Reshaping a nanobody against an AhpD family protein

A proline near the start of a target helix marks this site, its ring resting against tryptophans from the starting nanobody. The target is an alkylhydroperoxidase AhpD family core domain-containing protein from Balneolaceae.

Target sequence: MNFPIYTVDNAPENAQPLLKIAKENFGFVPNLLGEFAEAPAVLEGYLTLNEIVGKTGFSPVEQQLAILAVSIENRCPYCSAIHSTILKNQLNVDEGIVNAVRSGDPVPDDKLNALVTYVTEAVQSRGFVDETALQAFIDAGYSKQNILEINLIIALKTISNYTNHLADTPLDEAFEAEKLNFQTA

Starting nanobody: QVQLQESGGGLVQPGSSLRLSCAASGFDFDNANFAWVRQAPGKGPEWVSSIGSDGPHEWYATSVKGRFSISRDNPSKTLYLQMNSLRPEDSAVYYCARDNLFTLGLNLKYRGQGTQVTVSS

Predicted starting complex, target first:
């Protein structure tokens, strides 16, 4: 099934202001956001939740690593590429850390590894995280607040990861350097 | 109209301090998140520090942690960056930016024209 990639000028009228905001934020309209314009409420919801993630108790690096970990576990090439690019080029996170998340290997930082491990288990189990994993996350220095905030991040990325699977979203040129191929199930 | 204007840069010697200011208008400052980003000649933008709108959420890049301090004054709609123990590698144009981190490295739409910091003996 084909989903059109709208621009600011050709999108449904009530999506145009939202795409303009996206263009201002990114410098262009990412292909995924152009697809979301088919459903303006989804575009608004995604942009709103994305902004709210910035208000969590996670650092910017932790936010992006959690987002990447969800996207890797959901096998989303588009989101894995964009968030790898942000981590490496904007946040200047050590490539060894980013590449470990991309490959599913242990992260060479104990606290960040605990974060990625917890996120991965939460996604894999569909929220049925056992007490041992919960306690390990807390013992690593995270909080009950952070546990609930991971659910926010998972919800955000469910919207984008699932859309990208349905639409086979083409990767924007800006993210090509971090392209990652997944085997289909 | 969204406007951000950086000031306070200059030419200083290593070990000096500078305080950068960012005056903001045209949007809801109190509920916005902010970042300082710097760009040296021939390099891409580098995230320096961020401050959230809710609670005491301040974050720093490893290269500046312990030396720089970000703050905001909501009544005056002003963002600050206190830079202590400056090093030659801190030399860059410094920009303030609003919004979340998803926008910092691709294209900093809501930023000012920048303020030059040069640390040289």
């Amino acid at each position: 099934m084909n989903f059109p990639i709208y621009t600011v000028d050709n999108a449904p009228e009530n999506a145009q202001p939202l795409l303009k905001i996206a263009k201002e934020n990114f410098g262009f309209v990412p292909n995924l956001l152009g697809e979301f314009a088919e459903a303006p409420a989804v575009l608004e919801g995604y942009l709103t939740l994305n902004e709210i993630v910035g208000k969590t108790g996670f650092s910017p690096v932790e936010q992006q690593l959690a987002i990447l970990a969800v996207s890797i576990e959901n096998r989303c090439p588009y989101c894995s590429a964009i968030h790898s690019t942000i981590l490496k080029n904007q946040l200047n996170v050590d490539e060894g850390i980013v590449n470990a998340v991309r490959s599913g290997d242990p992260v060479p930082d104990d606290k960040l590894n605990a974060l990625v491990t917890y996120v991965t288990e939460a996604v894999q189990s569909r929220g049925f995280v056992d007490e041992t994993a919960l306690q390990a996350f807390i013992d690593a220095g995270y909080s009950k607040q952070n546990i609930l905030e991971i659910n926010l991040i998972i919800a955000l990325k469910t919207i984008s990861n699932y859309t990208n699977h349905l639409a086979d979203t083409p990767l924007d040129e800006a993210f090509e350097a971090e392209k990652l191929n997944f085997q289909t199930a | 109209q969204v406007q951000l204007q950086e000031s306070g840069g200059g030419l200083v010697q290593p070990g000096s301090s500078l305080r950068l200011s960012c005056a903001a208008s045209g949007f809801d400052f109190d509920n916005a998140n902010f970042a300082w980003v710097r760009q040296a000649p021939g390099k891409g933008p580098e995230w320096v520090s961020s401050i959230g709108s809710d609670g005491p959420h301040e974050w720093y890049a490893t290269s500046v942690k312990g030396r720089f301090s970000i703050s905001r004054d909501n009544p005056s709609k002003t963002l600050y960056l206190q830079m202590n123990s400056l090093r030659p590698e801190d030399s860059a144009v410094y920009y303030c930016a609003r919004d979340n981190l998803f926008t910092l490295g691709l294209n900093l739409k809501y930023r000012g024209q920048g303020t030059q910091v040069t640390v040289s003996s």

Every structure and outcome here comes from computer prediction, with no assay behind it. Numbering runs sequentially along each chain, not by an antibody scheme.

That proline is target P60, met by binder W47 in the framework and W59 in CDR2, while CDR3 reaches target E24, N25, F26, N50, H83 and Q90. Each round makes substitutions in the binder and compares the variant with the parent, the best design so far.

1. Does A32Y impair binding to the target? Result: No, it improves predicted binding. Alanine at this CDR1 position has no steady partner, whereas tyrosine lies against target K55. An aromatic ring can cover the hydrocarbon stretch of a lysine, which probably explains the gain. A32Y is carried forward.

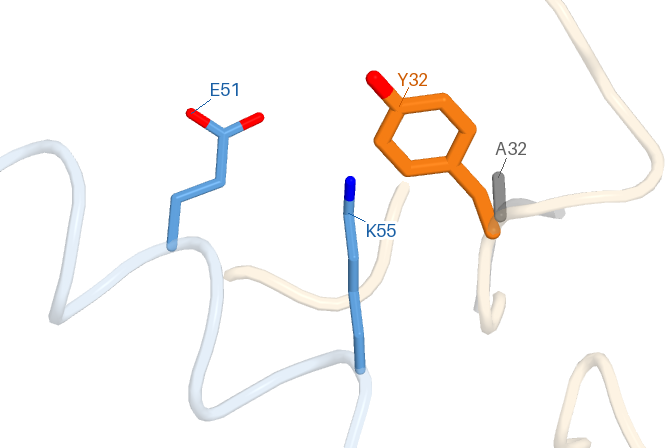
A32Y beside target E51 and K55, with the old side chain gray, the new one orange and target residues blue. Dashes in these pictures mark polar contacts in a single prediction; only those that persist from model to model count as bonds in the text.

2. How does L101A+G105L alter the interaction? Result: The predicted interaction is enhanced. In CDR3, L101 only grazes target Q90 and L91, and its alanine replacement grazes Q64. Binder L105 settles against target F26 and Q90, which glycine hardly reaches. Bulk seems better placed at 105 than at 101, though neither substitution is tested alone. Both join the parent.

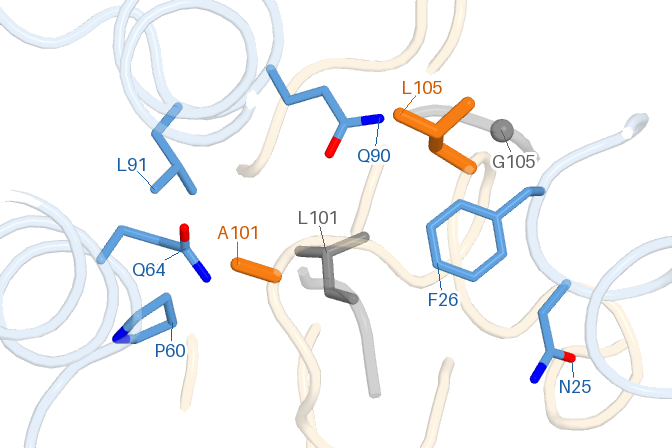
L101A+G105L among target F26, Q64, Q90 and L91.

3. If the F102W variant were made, would it lose grip? Result: No, its grip is expected to stay about the same. In this parent, F102 of CDR3 rests on target N50. The larger tryptophan also reaches target F26, P30, L33, Y46 and I82. That largely hydrophobic patch should suit an indole ring, so the contacts do not explain the lack of gain. The parent stays.

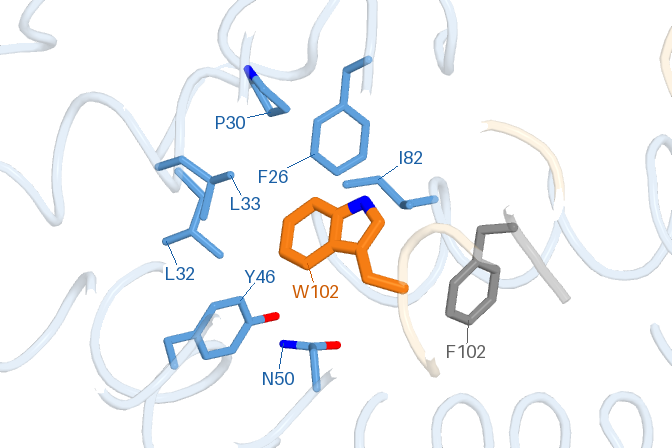
F102W among target F26, P30, L33, Y46, N50 and I82.

4. Does N31Q+N33Q+R98N+N107G impair binding? Result: Yes, predicted binding is impaired. In CDR1, N33 hydrogen-bonds to the backbone of target G54 and T56, which the longer glutamine only skims. In CDR3, R98N removes a salt bridge to target E51, and N107G drops a faint contact with target N25. These losses plausibly outweigh new hydrogen bonds from binder Q31 and Y32 to target K55 and E51, respectively. None is kept.

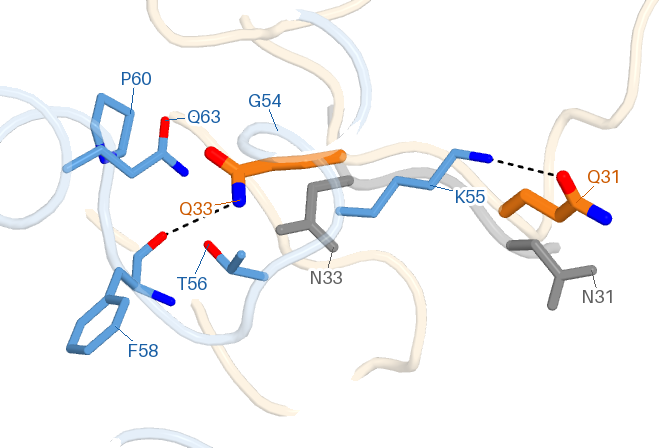
N31Q+N33Q beside target G54, K55, T56 and F58.

5. How does H57K+F102W+L108S alter the interaction? Result: The modelled interaction is enhanced. In CDR2, K57 meets target G57, where histidine has no steady contact. Binder W102 spreads across target F26, P30, L33, Y46 and H83 and adds a backbone hydrogen bond to N50, while L108S withdraws a greasy side chain from acidic target E24. Since F102W alone is neutral, the gain seems to need at least one companion substitution. All three are adopted.

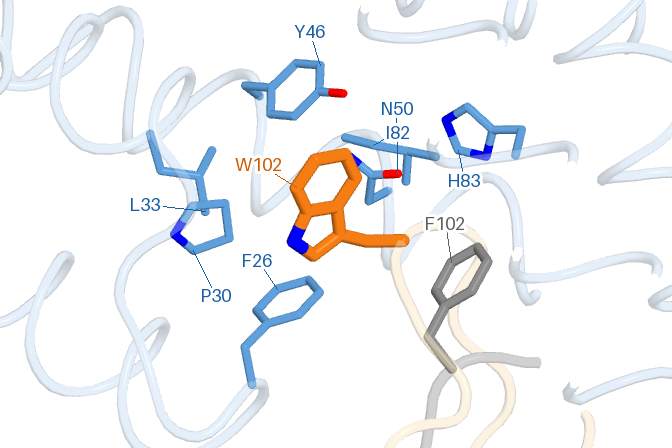
F102W among target F26, P30, L33, Y46, N50 and H83.

6. Would the S50D+A101V+L104I+K109I variant lose grip? Result: Yes, its predicted grip would loosen greatly. Binder A101 fits against target N50 and V53, its backbone hydrogen-bonding to N50 and Q64; valine instead meets target L91. L104I loses a backbone hydrogen bond to target Q90, and binder W102 leaves target P30 and L33. S50D puts a charge against nonpolar target P60. Although binder I109 gains target E24 and N25, the branched side chains at 101 and 104 may unseat CDR3. The parent stays.

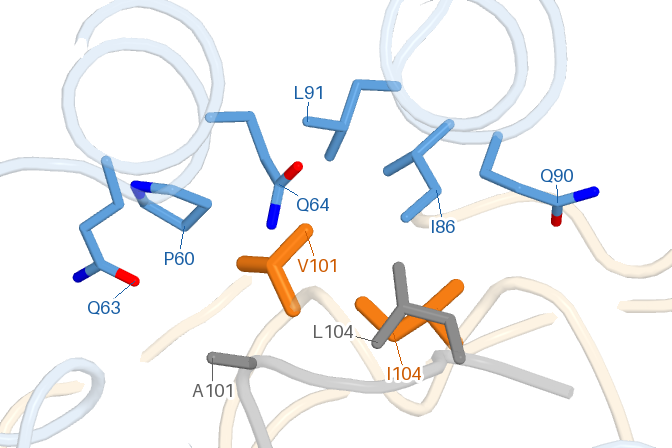
A101V+L104I near target P60, Q64, Q90 and L91.

7. Does L105T+K109Y+Y110W impair binding? Result: Yes, computed binding is severely impaired. L105T loses light contacts with target F26 and Q90, while binder positions 109 and 110 have no steady partner before or after. Elsewhere, binder N33, D99 and N100 lose contact with target K55, G54 and N50, respectively. The local changes hardly explain so large a drop, and an indirect effect on CDR3 shape is possible. None is kept.

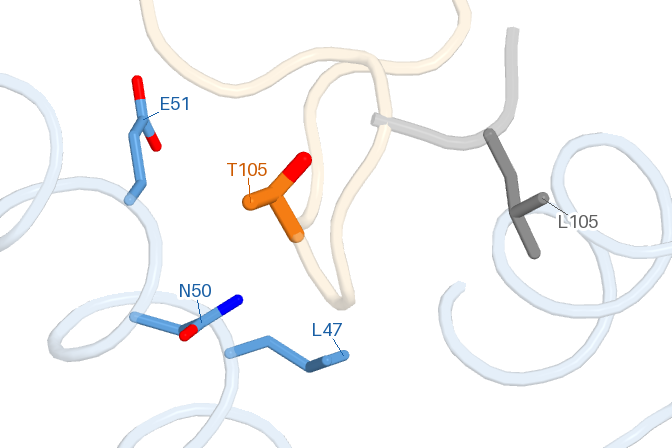
L105T with target L47, N50 and E51.

8. How does N31Q+Y32D+L104T alter the interaction? Result: The predicted interaction is greatly diminished. Y32D removes the ring from target K55, and aspartate scarcely reaches that lysine despite its opposite charge. N31Q loses a faint contact there too. L104T gives up a backbone hydrogen bond to target Q90 and contact with L91, while binder A101 loses its backbone bond to target N50. Both CDR1 and CDR3 appear to suffer, and the parent stays.

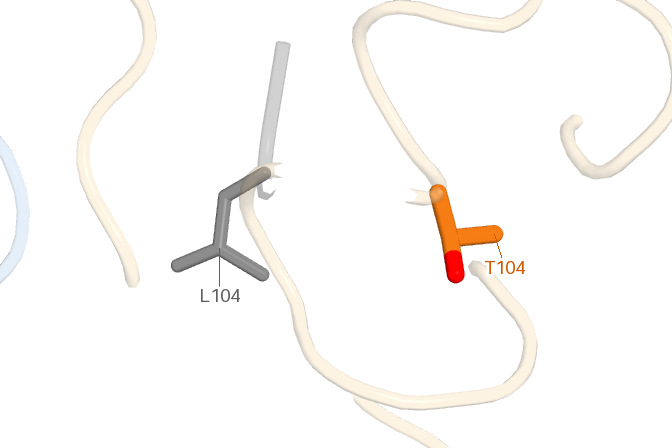
L104T, with no target residue close enough to be drawn.

9. If the N31E+G52S+P56S+T103F variant were made, would it lose grip? Result: No, its grip is predicted to tighten. Binder E31 turns a glancing contact with target K55 into a salt bridge. T103F trades firm contact with target F26 for light contacts with A22, N25, F26 and L47, and binder S108 gains a hydrogen bond to target E24. CDR2 positions 52 and 56 remain without steady partners. Charge pairing is a plausible contributor, but no substitution is isolated. All four enter the parent.

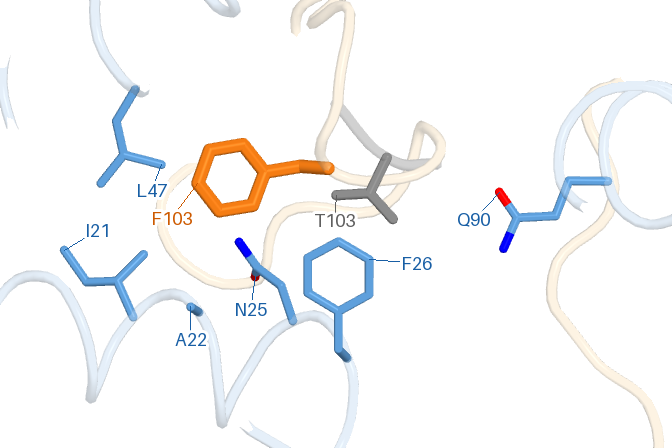
T103F near target A22, N25, F26 and L47.

10. Does E31L+N33M+L104T impair binding? Result: Yes, predicted binding falls sharply. Leucine cannot keep the salt bridge to target K55, and methionine cannot donate asparagine's hydrogen bonds to the target backbone at G54 and T56. L104T leaves target Q90, and the salt bridge from binder R98 to target E51 also goes. Nonpolar side chains probably suit these CDR1 positions poorly, though L104T may share the blame. None is kept.

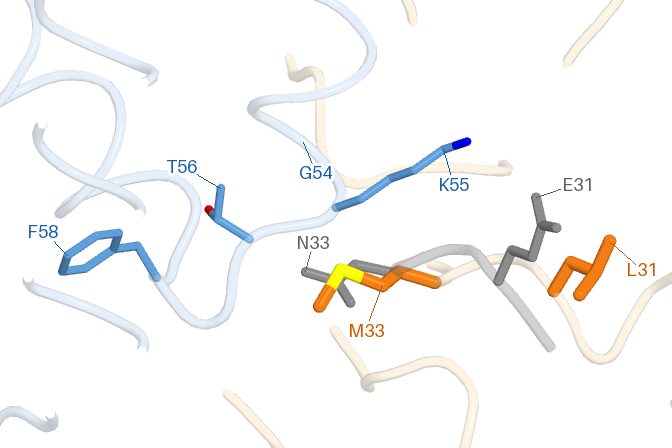
E31L+N33M beside target G54, K55, T56 and F58.

11. How does N100Y+L104T+Y110R alter the interaction? Result: The computed interaction is diminished. N100Y shifts its contact from target E51 to P60, and L104T again abandons target Q90. Binder A101 loses its backbone bond to target N50, and W102 slips from target L33. Binder R110 forms a salt bridge with target E51, which tyrosine only brushes, but this apparently cannot offset the disturbed CDR3. The parent stays.

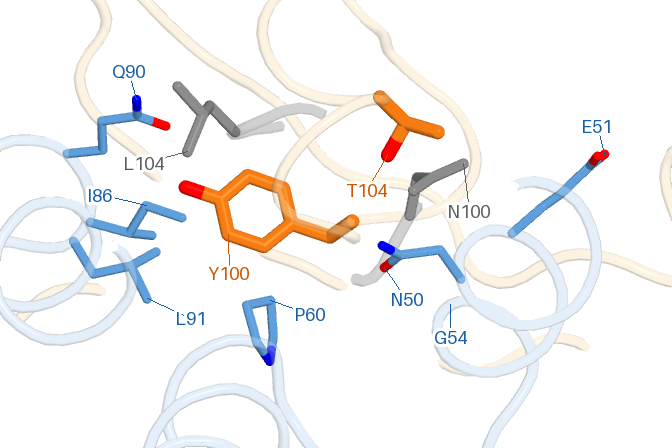
N100Y+L104T among target N50, E51, P60, Q90 and L91.

12. Would the F103N+L105I+Y110R variant lose grip? Result: Yes, its modelled grip would loosen. F103N exchanges light contacts around target F26 for a faint one with Q90. Binder I105 now leans on target Q90, while binder L104 loses it. Binder R110 again pairs with target E51. Losing the ring or rearranging the loop could account for the decline. None is kept.

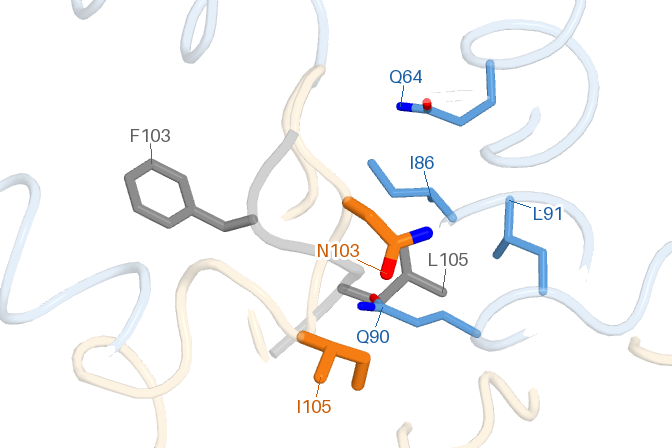
F103N+L105I near target Q64, I86, Q90 and L91.

13. Does D28T+N107K impair binding? Result: No, predicted binding is left essentially intact. CDR1 position 28 has no steady partner with either residue. In CDR3, N107K turns a light touch on target N25 into a hydrogen bond between backbones, while binder S108 loses its bond to target E24. The trade may be roughly even, and the parent stays.

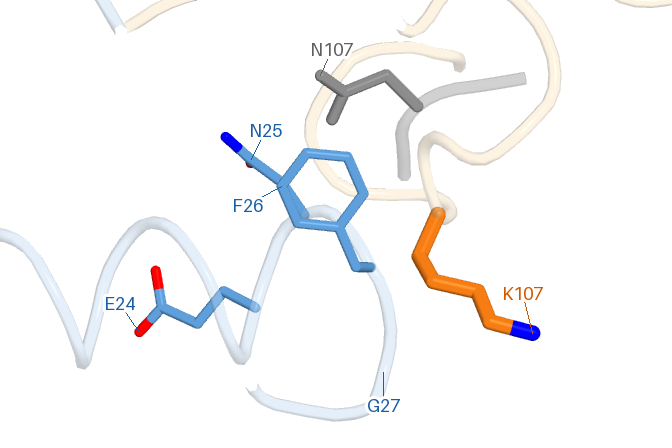
N107K beside target E24, N25, F26 and G27.

14. How does E58T+K109G alter the interaction? Result: It leaves the predicted interaction about the same. Neither position 58 in CDR2 nor 109 in CDR3 steadily engages the target before or after, which probably explains the tolerance. Binder L105 gains target F26, while binder S108 loses its bond to target E24. Neither substitution is kept.

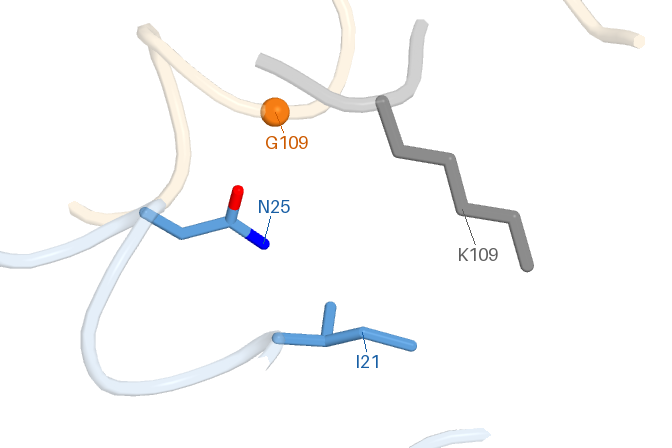
K109G near target I21 and N25.

15. If the L106M+N107K+S108G variant were made, would it lose grip? Result: No, its expected grip stays much the same. Binder M106 lies against target N25 and F26, where leucine only skims N25, and K107 bonds to the target N25 backbone. Glycine at 108 lacks the hydroxyl of serine, and the bond to target E24 goes, as does the contact of binder N33 with target K55. Gains and losses may cancel. The parent stays.

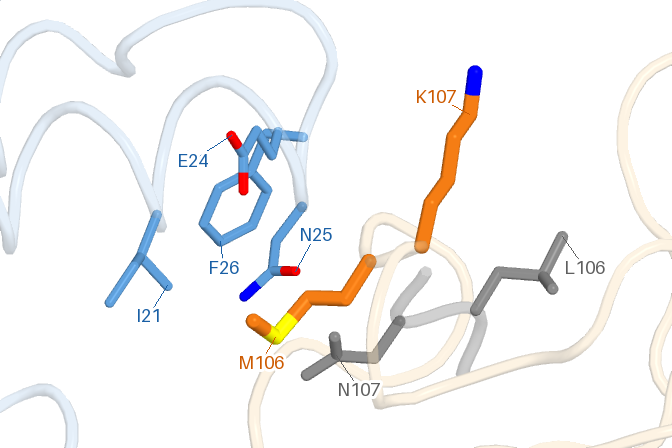
L106M+N107K beside target I21, E24, N25 and F26.

16. Does E31D+N107G impair binding? Result: No, computed binding is roughly unchanged. The shorter aspartate keeps its charge but loses the salt bridge to target K55. Binder G107 gains a backbone hydrogen bond to target N25, while S108 releases target E24. Either that salt bridge matters less than it appears to, or the new bond compensates. Neither substitution is kept.

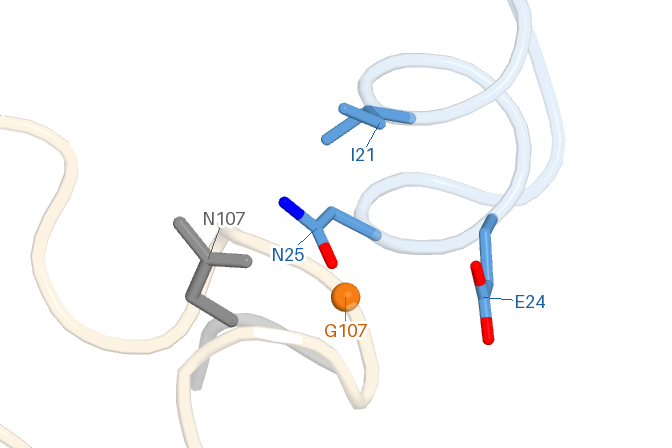
N107G near target I21, E24 and N25.

17. How does S50F+K57Y alter the interaction? Result: The predicted interaction is greatly diminished. In the parent's CDR2, S50 sits against target P60 and K57 hydrogen-bonds to the backbone of target G57. The variant cannot be placed reliably on the target, so its contacts are unknown. Aromatic bulk might crowd this snug region, but that is conjecture. The parent stays.

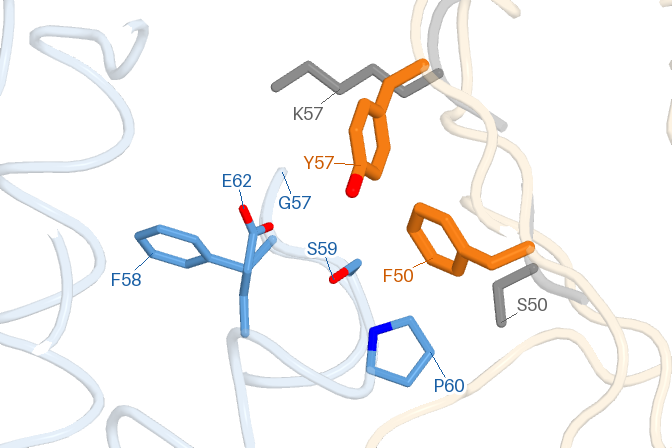
S50F+K57Y with target G57, F58, S59, P60 and E62.

18. Would the N107K variant lose grip? Result: No, its predicted grip stays about the same. Asparagine only brushes target I21 and N25, whereas lysine rests on N25 and F26 and bonds to N25 backbone to backbone. Binder L105 and L106 gain contacts too, but W102 loses its close fit against target N50 and S108 its bond to target E24. Extra contact here seems to bring no net benefit, and N107K is not kept.

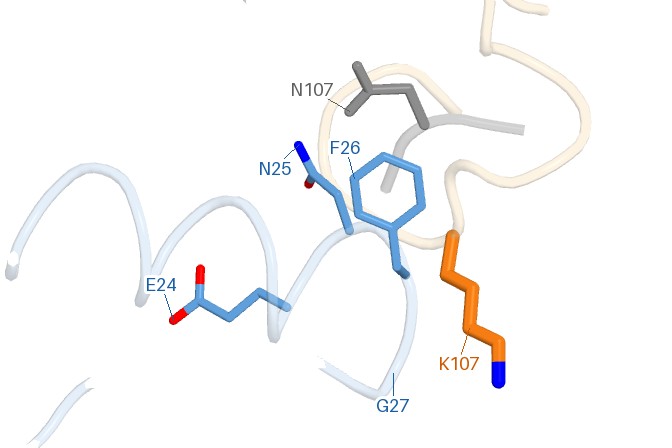
N107K beside target E24, N25, F26 and G27.

The best design is the parent from round 9, N31E+A32Y+G52S+P56S+H57K+L101A+F102W+T103F+G105L+L108S, predicted to bind far better than the start through a confidently modelled interface.

Final sequence: QVQLQESGGGLVQPGSSLRLSCAASGFDFDEYNFAWVRQAPGKGPEWVSSISSDGSKEWYATSVKGRFSISRDNPSKTLYLQMNSLRPEDSAVYYCARDNAWFLLLNSKYRGQGTQVTVSS

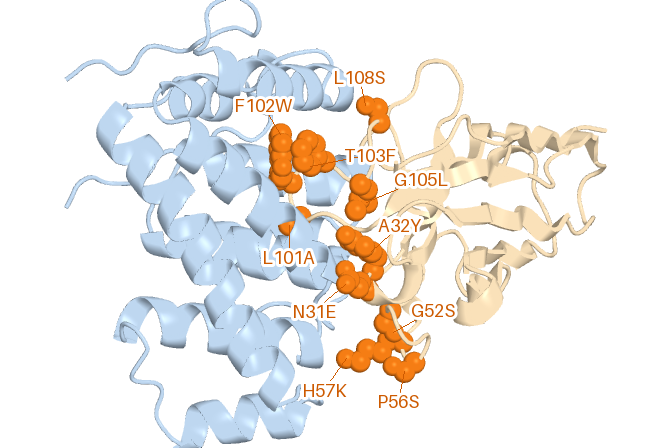
The final complex, with the target pale blue, the binder pale orange and side chains that differ from the start as orange spheres.

So what does this target want from a binder? Around target K55, the predictions favor tyrosine at binder position 32, the only substitution shown to help on its own. They also favor polar neighbours: an acidic residue at 31, asparagine at 33 to bond with the target backbone, and arginine at 98 opposite target E51. These preferences, like most that follow, are inferred from combined substitutions.

Around target P60, the favored design keeps binder W47 and W59, a small serine at 50 and lysine at 57. In CDR3, it has a small alanine at 101, whose backbone bonds to target N50 and Q64, tryptophan at 102 against target F26, P30 and L33, and leucine at 104 against target Q90, flanked by hydrophobic binder F103 and L105. Binder positions 28, 58 and 106 to 108 tolerate the changes tried on this design, without gain.

The predictions argue against nonpolar residues at binder positions 31 and 33, charge or bulk at 50, and replacing L104, since every variant carrying such a change fares worse. They favor keeping CDR1 and the centre of CDR3 seated over adding contacts at the rim.